# Mutations in a minibinder designed against a thioesterase domain-containing protein

The target was a thioesterase domain-containing protein from Profundibacterium mesophilum KAUST100406-0324.

Target sequence: MIVLDATISNVSYARDFGRIEAKVTLIVKTAHQPVRAIGIRTNVLARGDAPLRTRLLEDAAILVRNRLAVQSQRTAEVA

Starting binder sequence: GELVTEEDFFRIVLEALEAEGIAPSELPEDIVIFLISYVQKGITKRQFRRLARRVLREAKAEGLSPEGSVSEEELRRVFAAVRQ

The two are predicted to dock like this:
């Protein structure tokens, strides 16, 4: 998976959990598929060593990769 | 509190869906992944119950999209695949 672009929106502070929540829309390219926009909701600790944008994008990318891996495994098993 | 188990996850999410008047078939996959991500990062049952109710209420207010929804069976599969 190649991430071509990312947009962060709906940023909010979940005070009860000490976390920042956001929606991240990733523009991704995967093998044998056209470029897609994938929206995913993520959460990170409100405090961190790296800039917030970086932490949100890294978390979102992990979640999208996991989602795509599950989908790929299902397709392979059916085939 | 102990971490939310797979069984706790499903029980709490189903209770929250009933409380908010949302059919499981209407629950978008991105919402499921979001809830699972909190569980994977460590959350008590009490905290998760509050989170699920808030997240589902917000999703309902924004309008649910059936195109991204998952069945109960798919929910269990996604949880197993995305677990720690």
């Amino acid at each position: 998976m190649i991430v071509l672009d990312a947009t962060i929106s709906n940023v909010s502070y979940a005070r009860d959990f000490g976390r920042i929540e956001a929606k991240v829309t990733l523009i991704v390219k995967t093998a044998h598929q056209p470029v897609r926009a994938i929206g995913i909701r993520t959460n990170v600790l409100a405090r961190g060593d790296a800039p917030l944008r970086t932490r949100l994008l890294e978390d979102a990318a992990i979640l999208v990769r996991n989602r795509l891996a599950v989908q790929s495994q299902r397709t392979a098993e059916v085939a | 509190g102990e971490l939310v188990t797979e069984e706790d996850f499903f029980r709490i999410v189903l209770e929250a869906l009933e409380a908010e008047g949302i059919a499981p078939s209407e629950l978008p996959e991105d919402i499921v992944i979001f809830l699972i991500s909190y569980v994977q990062k460590g959350i008590t049952k009490r905290q998760f119950r509050r989170l699920a109710r808030r997240v589902l209420r917000e999703a309902k207010a924004e309008g649910l999209s059936p195109e991204g929804s998952v069945s109960e069976e798919e929910l269990r599969r996604v949880f197993a695949a995305v677990r720690q």

All structures and effects on binding described here were predicted by computation, not measured.

1. In the first round, S69T + A81L likely made the binder tighter than the starting design. Binder Thr69, in a loop, gained a backbone hydrogen bond to target Arg74. In helix 4, Ala81 had only grazed target Val70, whereas the larger leucine lay against Ala69 and Val70, plausibly burying more nonpolar surface. Binder Glu29 also gained a hydrogen bond to target Gln71, and binder Asp30 a salt bridge to target Arg41. The pair was carried forward as the current lead.

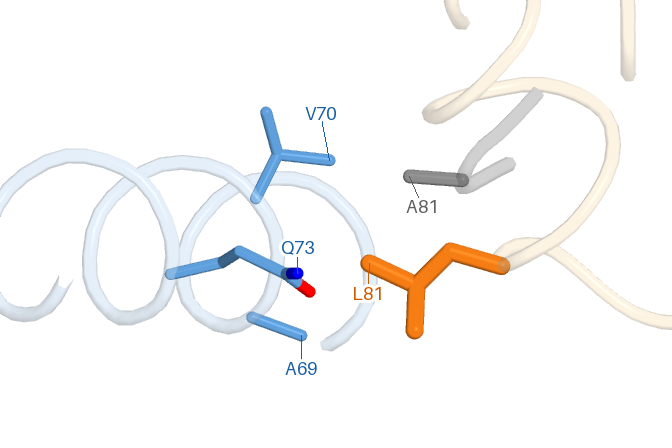
A81L beside target Ala69, Val70 and Gln73, with the old side chain in gray, the new one in orange and target residues in blue. Throughout, dashed lines are the polar contacts of just the one model drawn; the text follows the consensus of the predictions, so the two can differ.

2. When I31N + F34Y + K41Q was introduced into helix 2, predicted binding went down. Asn31 lost the contact that isoleucine had made with target Arg41. Tyr34 stayed against target Arg41, Thr42 and Asn43 and hydrogen-bonded to Glu21. Gln41 reduced the lysine's salt bridge with target Asp59 to a hydrogen bond, and binder Glu29 lost its links to target Arg67 and Gln71. The new polar contacts apparently did not repay these losses.

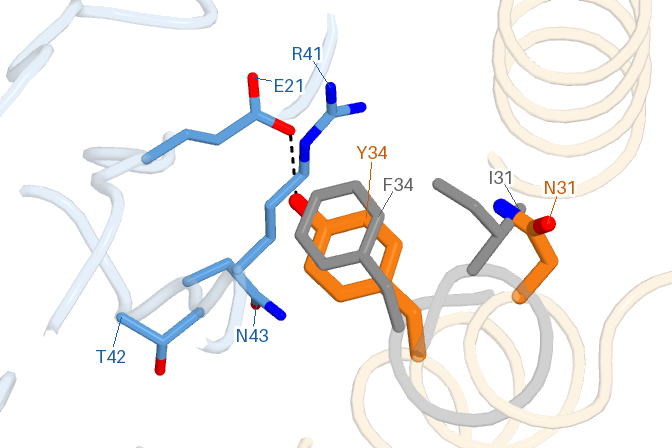
F34Y and I31N with target Glu21, Arg41, Thr42 and Asn43.

3. The computed outcome of D30T + F34L was strongly negative for binding. No reliable complex was obtained, so only the former contacts could be interpreted. Threonine removed the charge that had paired with target Arg41, while leucine replaced a ring lying across target Glu21, Arg41, Thr42 and Asn43. A branched aliphatic side chain may cover these strands less well.

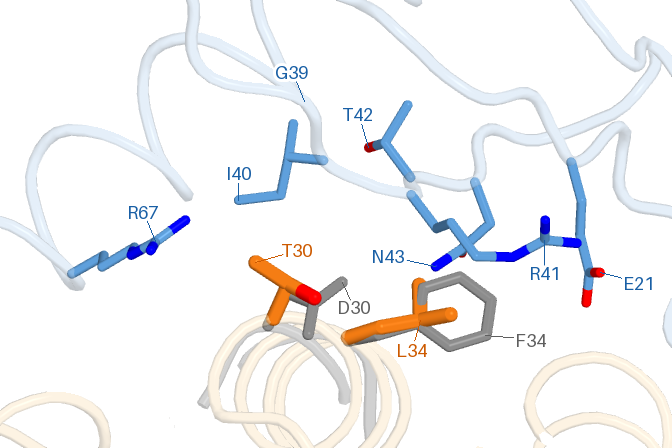
F34L and D30T with target Glu21, Arg67 and the stretch from Gly39 to Asn43.

4. The I33D + K41Y variant was predicted to lose much of the lead's affinity, and its placement on the target was uncertain. Binder Ile33 had rested against target Leu63 and Arg67, a partly nonpolar site where a carboxylate could be costly to bury. Tyrosine, meanwhile, could not reproduce the salt bridge between binder Lys41 and target Asp59.

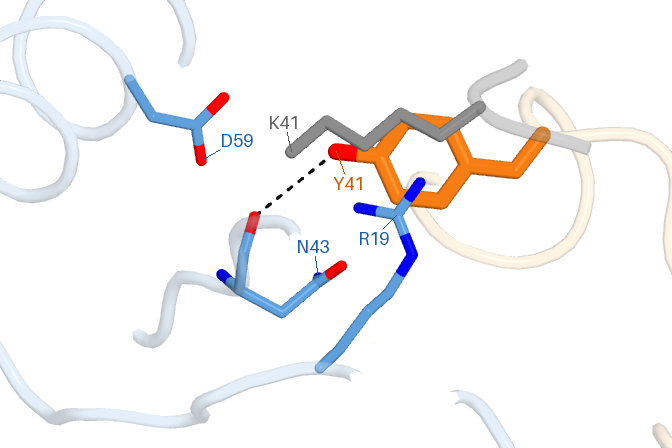
K41Y with target Arg19, Asn43 and Asp59.

5. I33A + Y38S + L81P likely made the binder far looser than the current lead, with no dependable binding mode. Alanine shortened the side chain facing target Leu63 and Arg67. Serine removed a ring that had touched target Phe17, Arg19, Glu21 and Asn43 and hydrogen-bonded to Glu21. Proline replaced the leucine on target Val70 and may also have distorted helix 4.

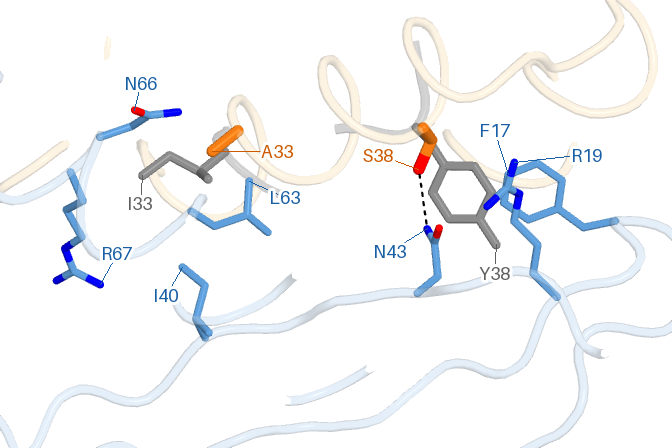
Y38S and I33A with target Phe17, Arg19, Ile40, Asn43, Leu63, Asn66 and Arg67.

6. With E29R + L51A, modelled binding fell sharply and the binder could not be positioned reliably. Binder Glu29 had formed salt bridges with target Arg67 and Arg74 and a hydrogen bond with Gln71, so arginine would be expected to turn attraction into repulsion. In helix 3, alanine offered less nonpolar surface to target Phe17 than Leu51 had.

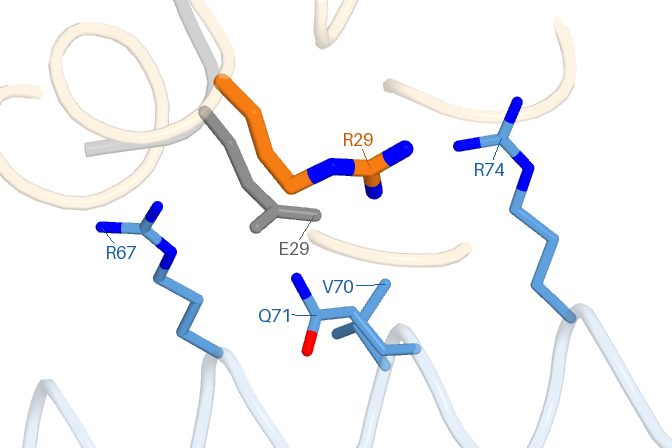
E29R with target Arg67, Val70, Gln71 and Arg74.

7. For S37D alone, the computed effect on binding was negative. Like the serine, this helix 2 aspartate hydrogen-bonded to target Asn43 and touched Leu63, but it brought a negative charge close to target Asp59. Repulsion was a plausible cause. Neighbouring contacts also lapsed, including those of binder Ile33 with target Leu63 and binder Phe34 with target Asn43.

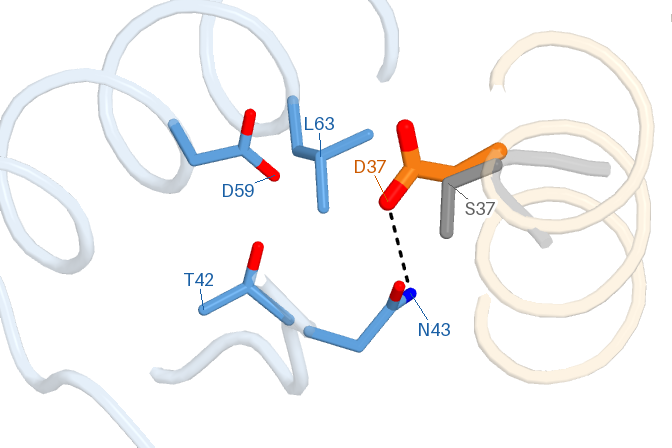
S37D with target Thr42, Asn43, Asp59 and Leu63.

8. The F34K variant was expected to have far lower affinity than the current lead, and it gave no trustworthy complex. As a single mutation, it showed how sensitive the prediction was to this position. A flexible lysine probably could not replace the flat ring on the target's strands, and its charge may have been unwelcome beside target Arg41, even with Glu21 nearby.

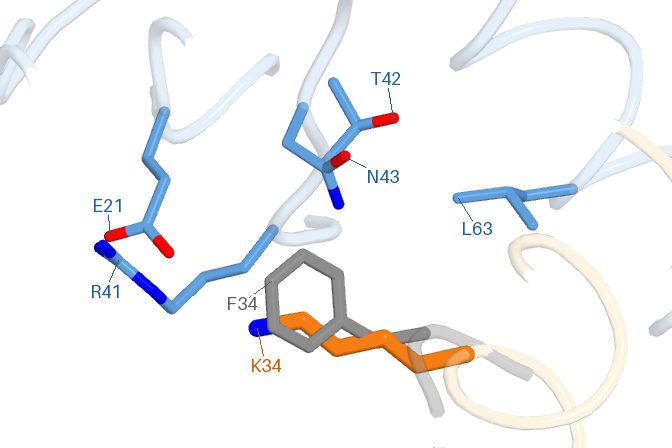
F34K with target Glu21, Arg41, Thr42, Asn43 and Leu63.

9. E29S + I31V + L81F likely loosened binding relative to the current lead. Ser29 gave up the glutamate's salt bridges and hydrogen bond, keeping only a glancing contact with target Arg67. The shorter Val31 no longer held against target Arg41. Phe81 touched target Ala69 but not Val70, so added bulk did not bring added coverage. Any of these losses could have contributed.

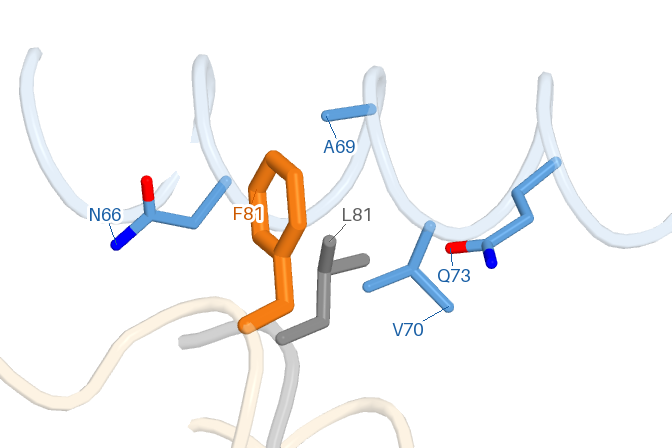
L81F with target Asn66, Ala69, Val70 and Gln73.

10. On introducing I31P + Y38F + R50L, predicted binding dropped steeply, leaving the arrangement of the complex in doubt. Proline replaced the isoleucine facing target Arg41 and risked disturbing helix 2. Phe38 kept a ring but lacked the hydroxyl that had bonded to target Glu21, and Leu50 could not retain the arginine's salt bridge to target Asp16.

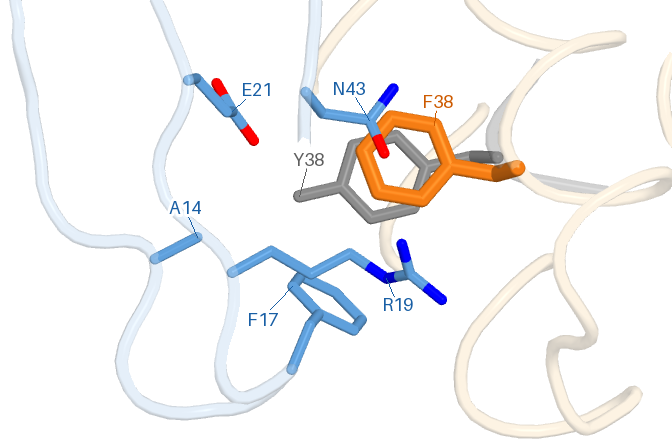
Y38F with target Ala14, Phe17, Arg19, Glu21 and Asn43.

11. Against the current lead, F34Y + Q47N was computed to be unfavorable for binding. Tyr34 again added a hydrogen bond to target Glu21, and Asn47 in helix 3 touched target Phe17 as glutamine had. Binder Gly42 gained a backbone hydrogen bond to target Arg19, but binder Asp30 parted from target Arg41 and binder Ile43 from target Phe17. These indirect losses may have outweighed the gains.

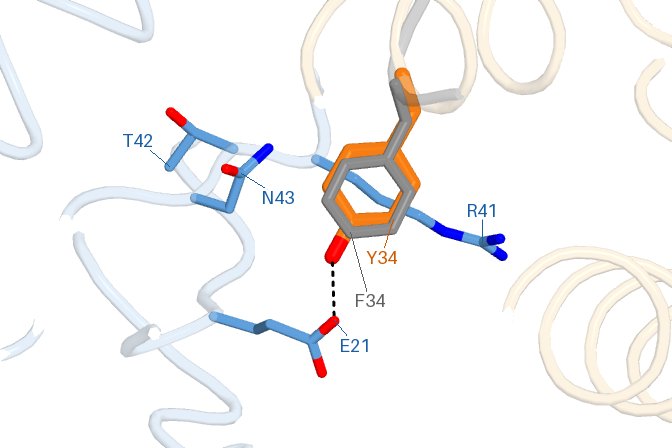
F34Y with target Glu21, Arg41, Thr42 and Asn43.

12. The I31D + F34Y + G68S variant was predicted to keep roughly the lead's affinity. Asp31 exchanged nonpolar contact with target Arg41 for a salt bridge, Tyr34 bonded to target Glu21 but left Asn43, and Ser68 hydrogen-bonded to target Arg74. Binder Asp30 switched from target Arg41 to Arg67, while binder Glu29 lost its links to target Arg67 and Gln71. Gains and losses seemed to cancel, and the lead was unchanged.

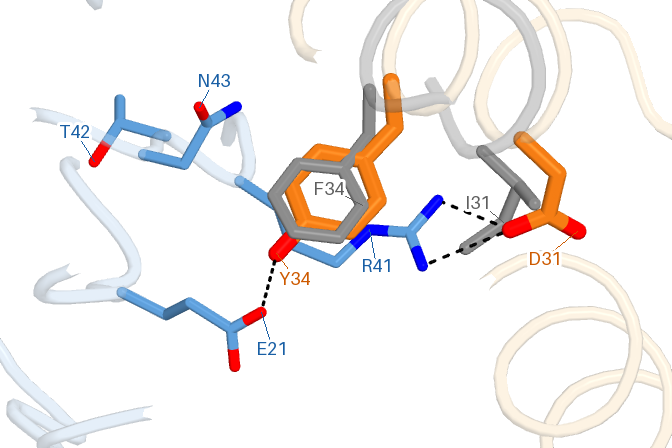
F34Y and I31D with target Glu21, Arg41, Thr42 and Asn43.

13. E29Q + Y38F + V82R likely made a much looser binder, for which no convincing complex emerged. Gln29 removed the charge facing target Arg67 and Arg74, Phe38 lacked the hydroxyl for target Glu21, and Arg82 put a long, charged side chain where valine had met target Asn66. Both variants containing Y38F fared very poorly, but neither isolated it.

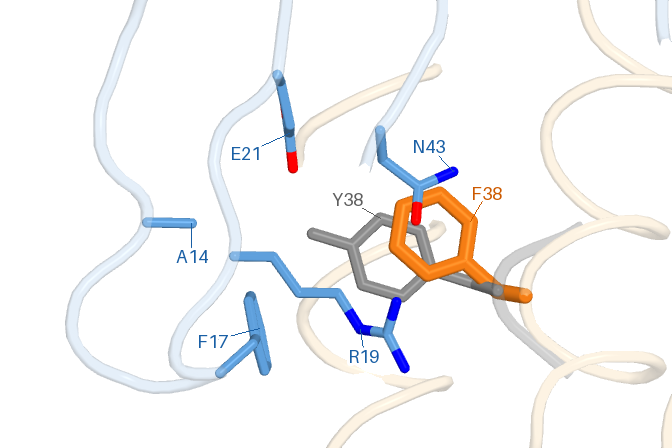
Y38F with target Ala14, Phe17, Arg19, Glu21 and Asn43.

14. When G68D was made alone, predicted binding rose markedly. This loop glycine had only brushed target Arg74, whereas aspartate formed a salt bridge with target Arg67. No other contacts were gained or lost, suggesting that the benefit came from a further negative charge at the arginine-rich helix face already engaged by binder Glu29. The variant became the current lead.

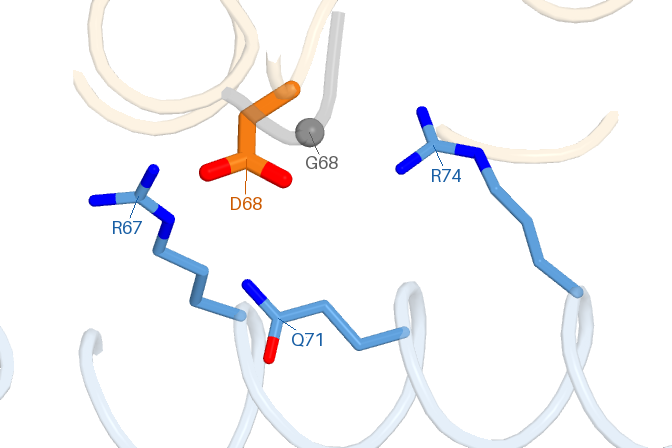
G68D with target Arg67, Gln71 and Arg74.

15. The computed outcome of Q40L + Q47A + S65P was positive for binding. Ala47 kept the glutamine's contact with target Phe17, while positions 40, in helix 2, and 65, in a loop, had no persistent target contact before or after. The contacts thus did not explain the gain, although alanine and leucine favor helices and proline can stiffen a loop. All three mutations were carried forward.

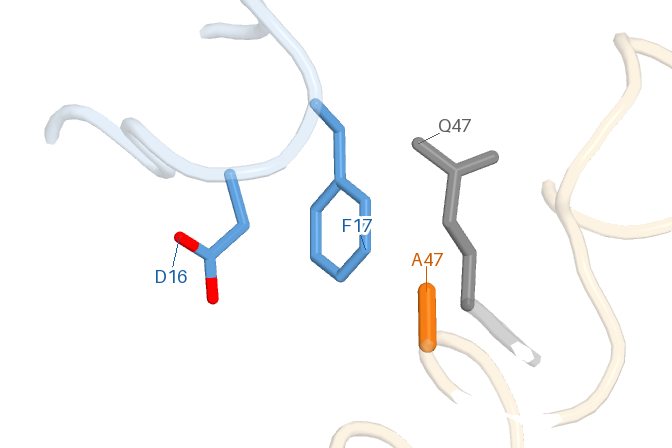
Q47A with target Asp16 and Phe17.

16. The V55D + E62Q variant was predicted to lose affinity heavily. In helix 3, Asp55 formed a salt bridge with target Arg41 where valine had made no lasting contact, but Gln62 lost the glutamate's salt bridge with target Lys23. Binder Glu29 also disengaged from target Arg67 and Gln71. The new ion pair apparently could not compensate, and replacing valine with a charge may have unsettled the binder's own fold.

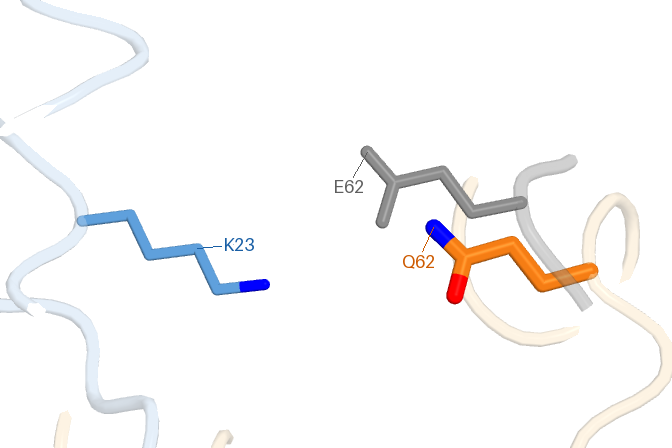
E62Q with target Lys23.

17. E58K + R77Y + V82H likely left the binder far looser than the current lead. In helix 4, Tyr77 still touched target Gln73 but lost the arginine's salt bridge to target Glu77, and His82 met target Asn66 as valine had. Binder position 58 stayed clear of the target, although its charge reversal may have been unfavorable toward an arginine-rich surface. The contacts only partly explained so large a drop.

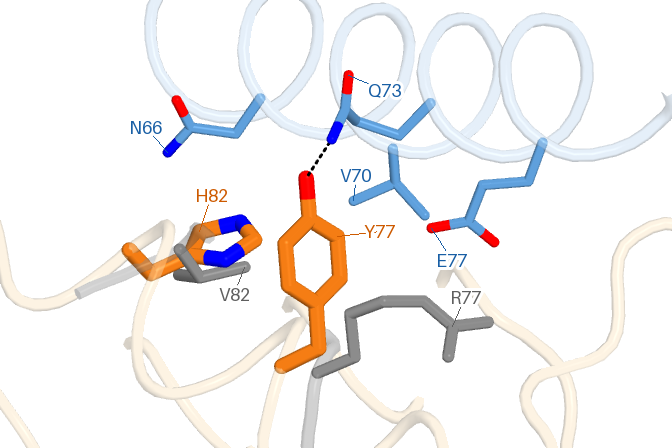
R77Y and V82H with target Asn66, Val70, Gln73 and Glu77.

18. With E29Q + R54M, modelled binding declined sharply. Gln29 lay against target Val70 instead of bonding to Arg67, Gln71 and Arg74. Met54 traded the arginine's salt bridge with target Glu21 for contact with Phe17. Binder Asp30 paired with target Arg67, but binder Ile31 left target Arg41 and binder Lys41 left target Arg19. Nonpolar contacts seemed poor substitutes for the lost charge pairs.

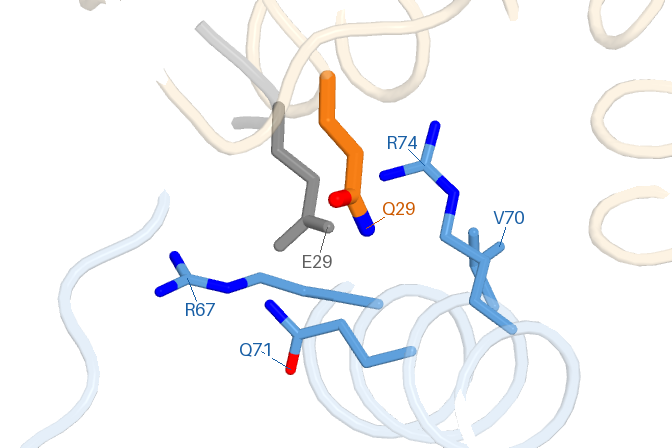
E29Q with target Arg67, Val70, Gln71 and Arg74.

The best design overall was the lead from round 15, carrying Q40L + Q47A + S65P + G68D + S69T + A81L. It was predicted to bind far better than the starting design, and its interface was modelled with confidence.

Final binder sequence: GELVTEEDFFRIVLEALEAEGIAPSELPEDIVIFLISYVLKGITKRAFRRLARRVLREAKAEGLPPEDTVSEEELRRVFALVRQ

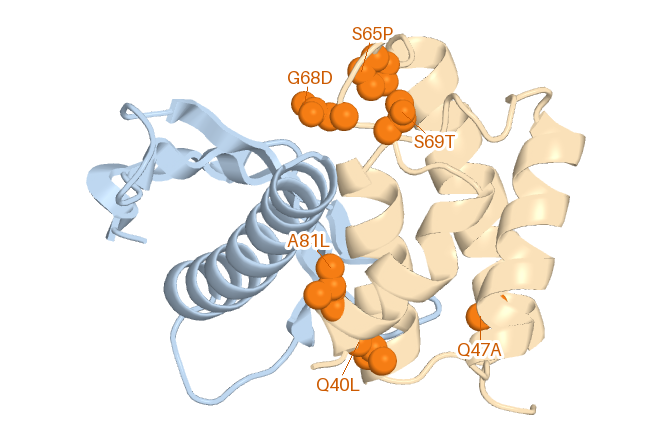
The final complex, with the target in pale blue, the binder in pale orange and side chains that differ from the start as orange spheres.

The predictions favored an interface centred on binder helix 2. This called for aromatic rings at Phe34 and Tyr38 over the target's strands, with the Tyr38 hydroxyl reaching target Glu21, nonpolar Ile33 against target Leu63, and small, neutral Ser37 at target Asn43. Position 31 faced target Arg41 with isoleucine, though aspartate was tolerated in one combination. Binder Ile43, Ala47 and Leu51 surrounded target Phe17, while Val78, Leu81 and Val82 covered the target helix around Asn66, Val70 and Gln73.

Around this core, the predictions favored complementary charges. Acidic binder residues Glu29, Asp68 and Glu74 met target Arg67 and Arg74, with Asp68 providing the only gain traced to a single mutation, and binder Glu62 met target Lys23. Basic binder residues Lys41, Arg54 and Arg77 paired with target Asp59, Glu21 and Glu77, respectively.

The clearest changes to avoid were an acid at binder position 37 and a lysine at 34, each tested alone. On the weaker evidence of combined mutations, the predictions also disfavored removing the charge at 29, shrinking or charging Ile33, removing the Tyr38 hydroxyl, placing proline in the contacting helices, and giving up established salt bridges. Tyrosine at 34 added a hydrogen bond but never appeared in a variant with better predicted binding.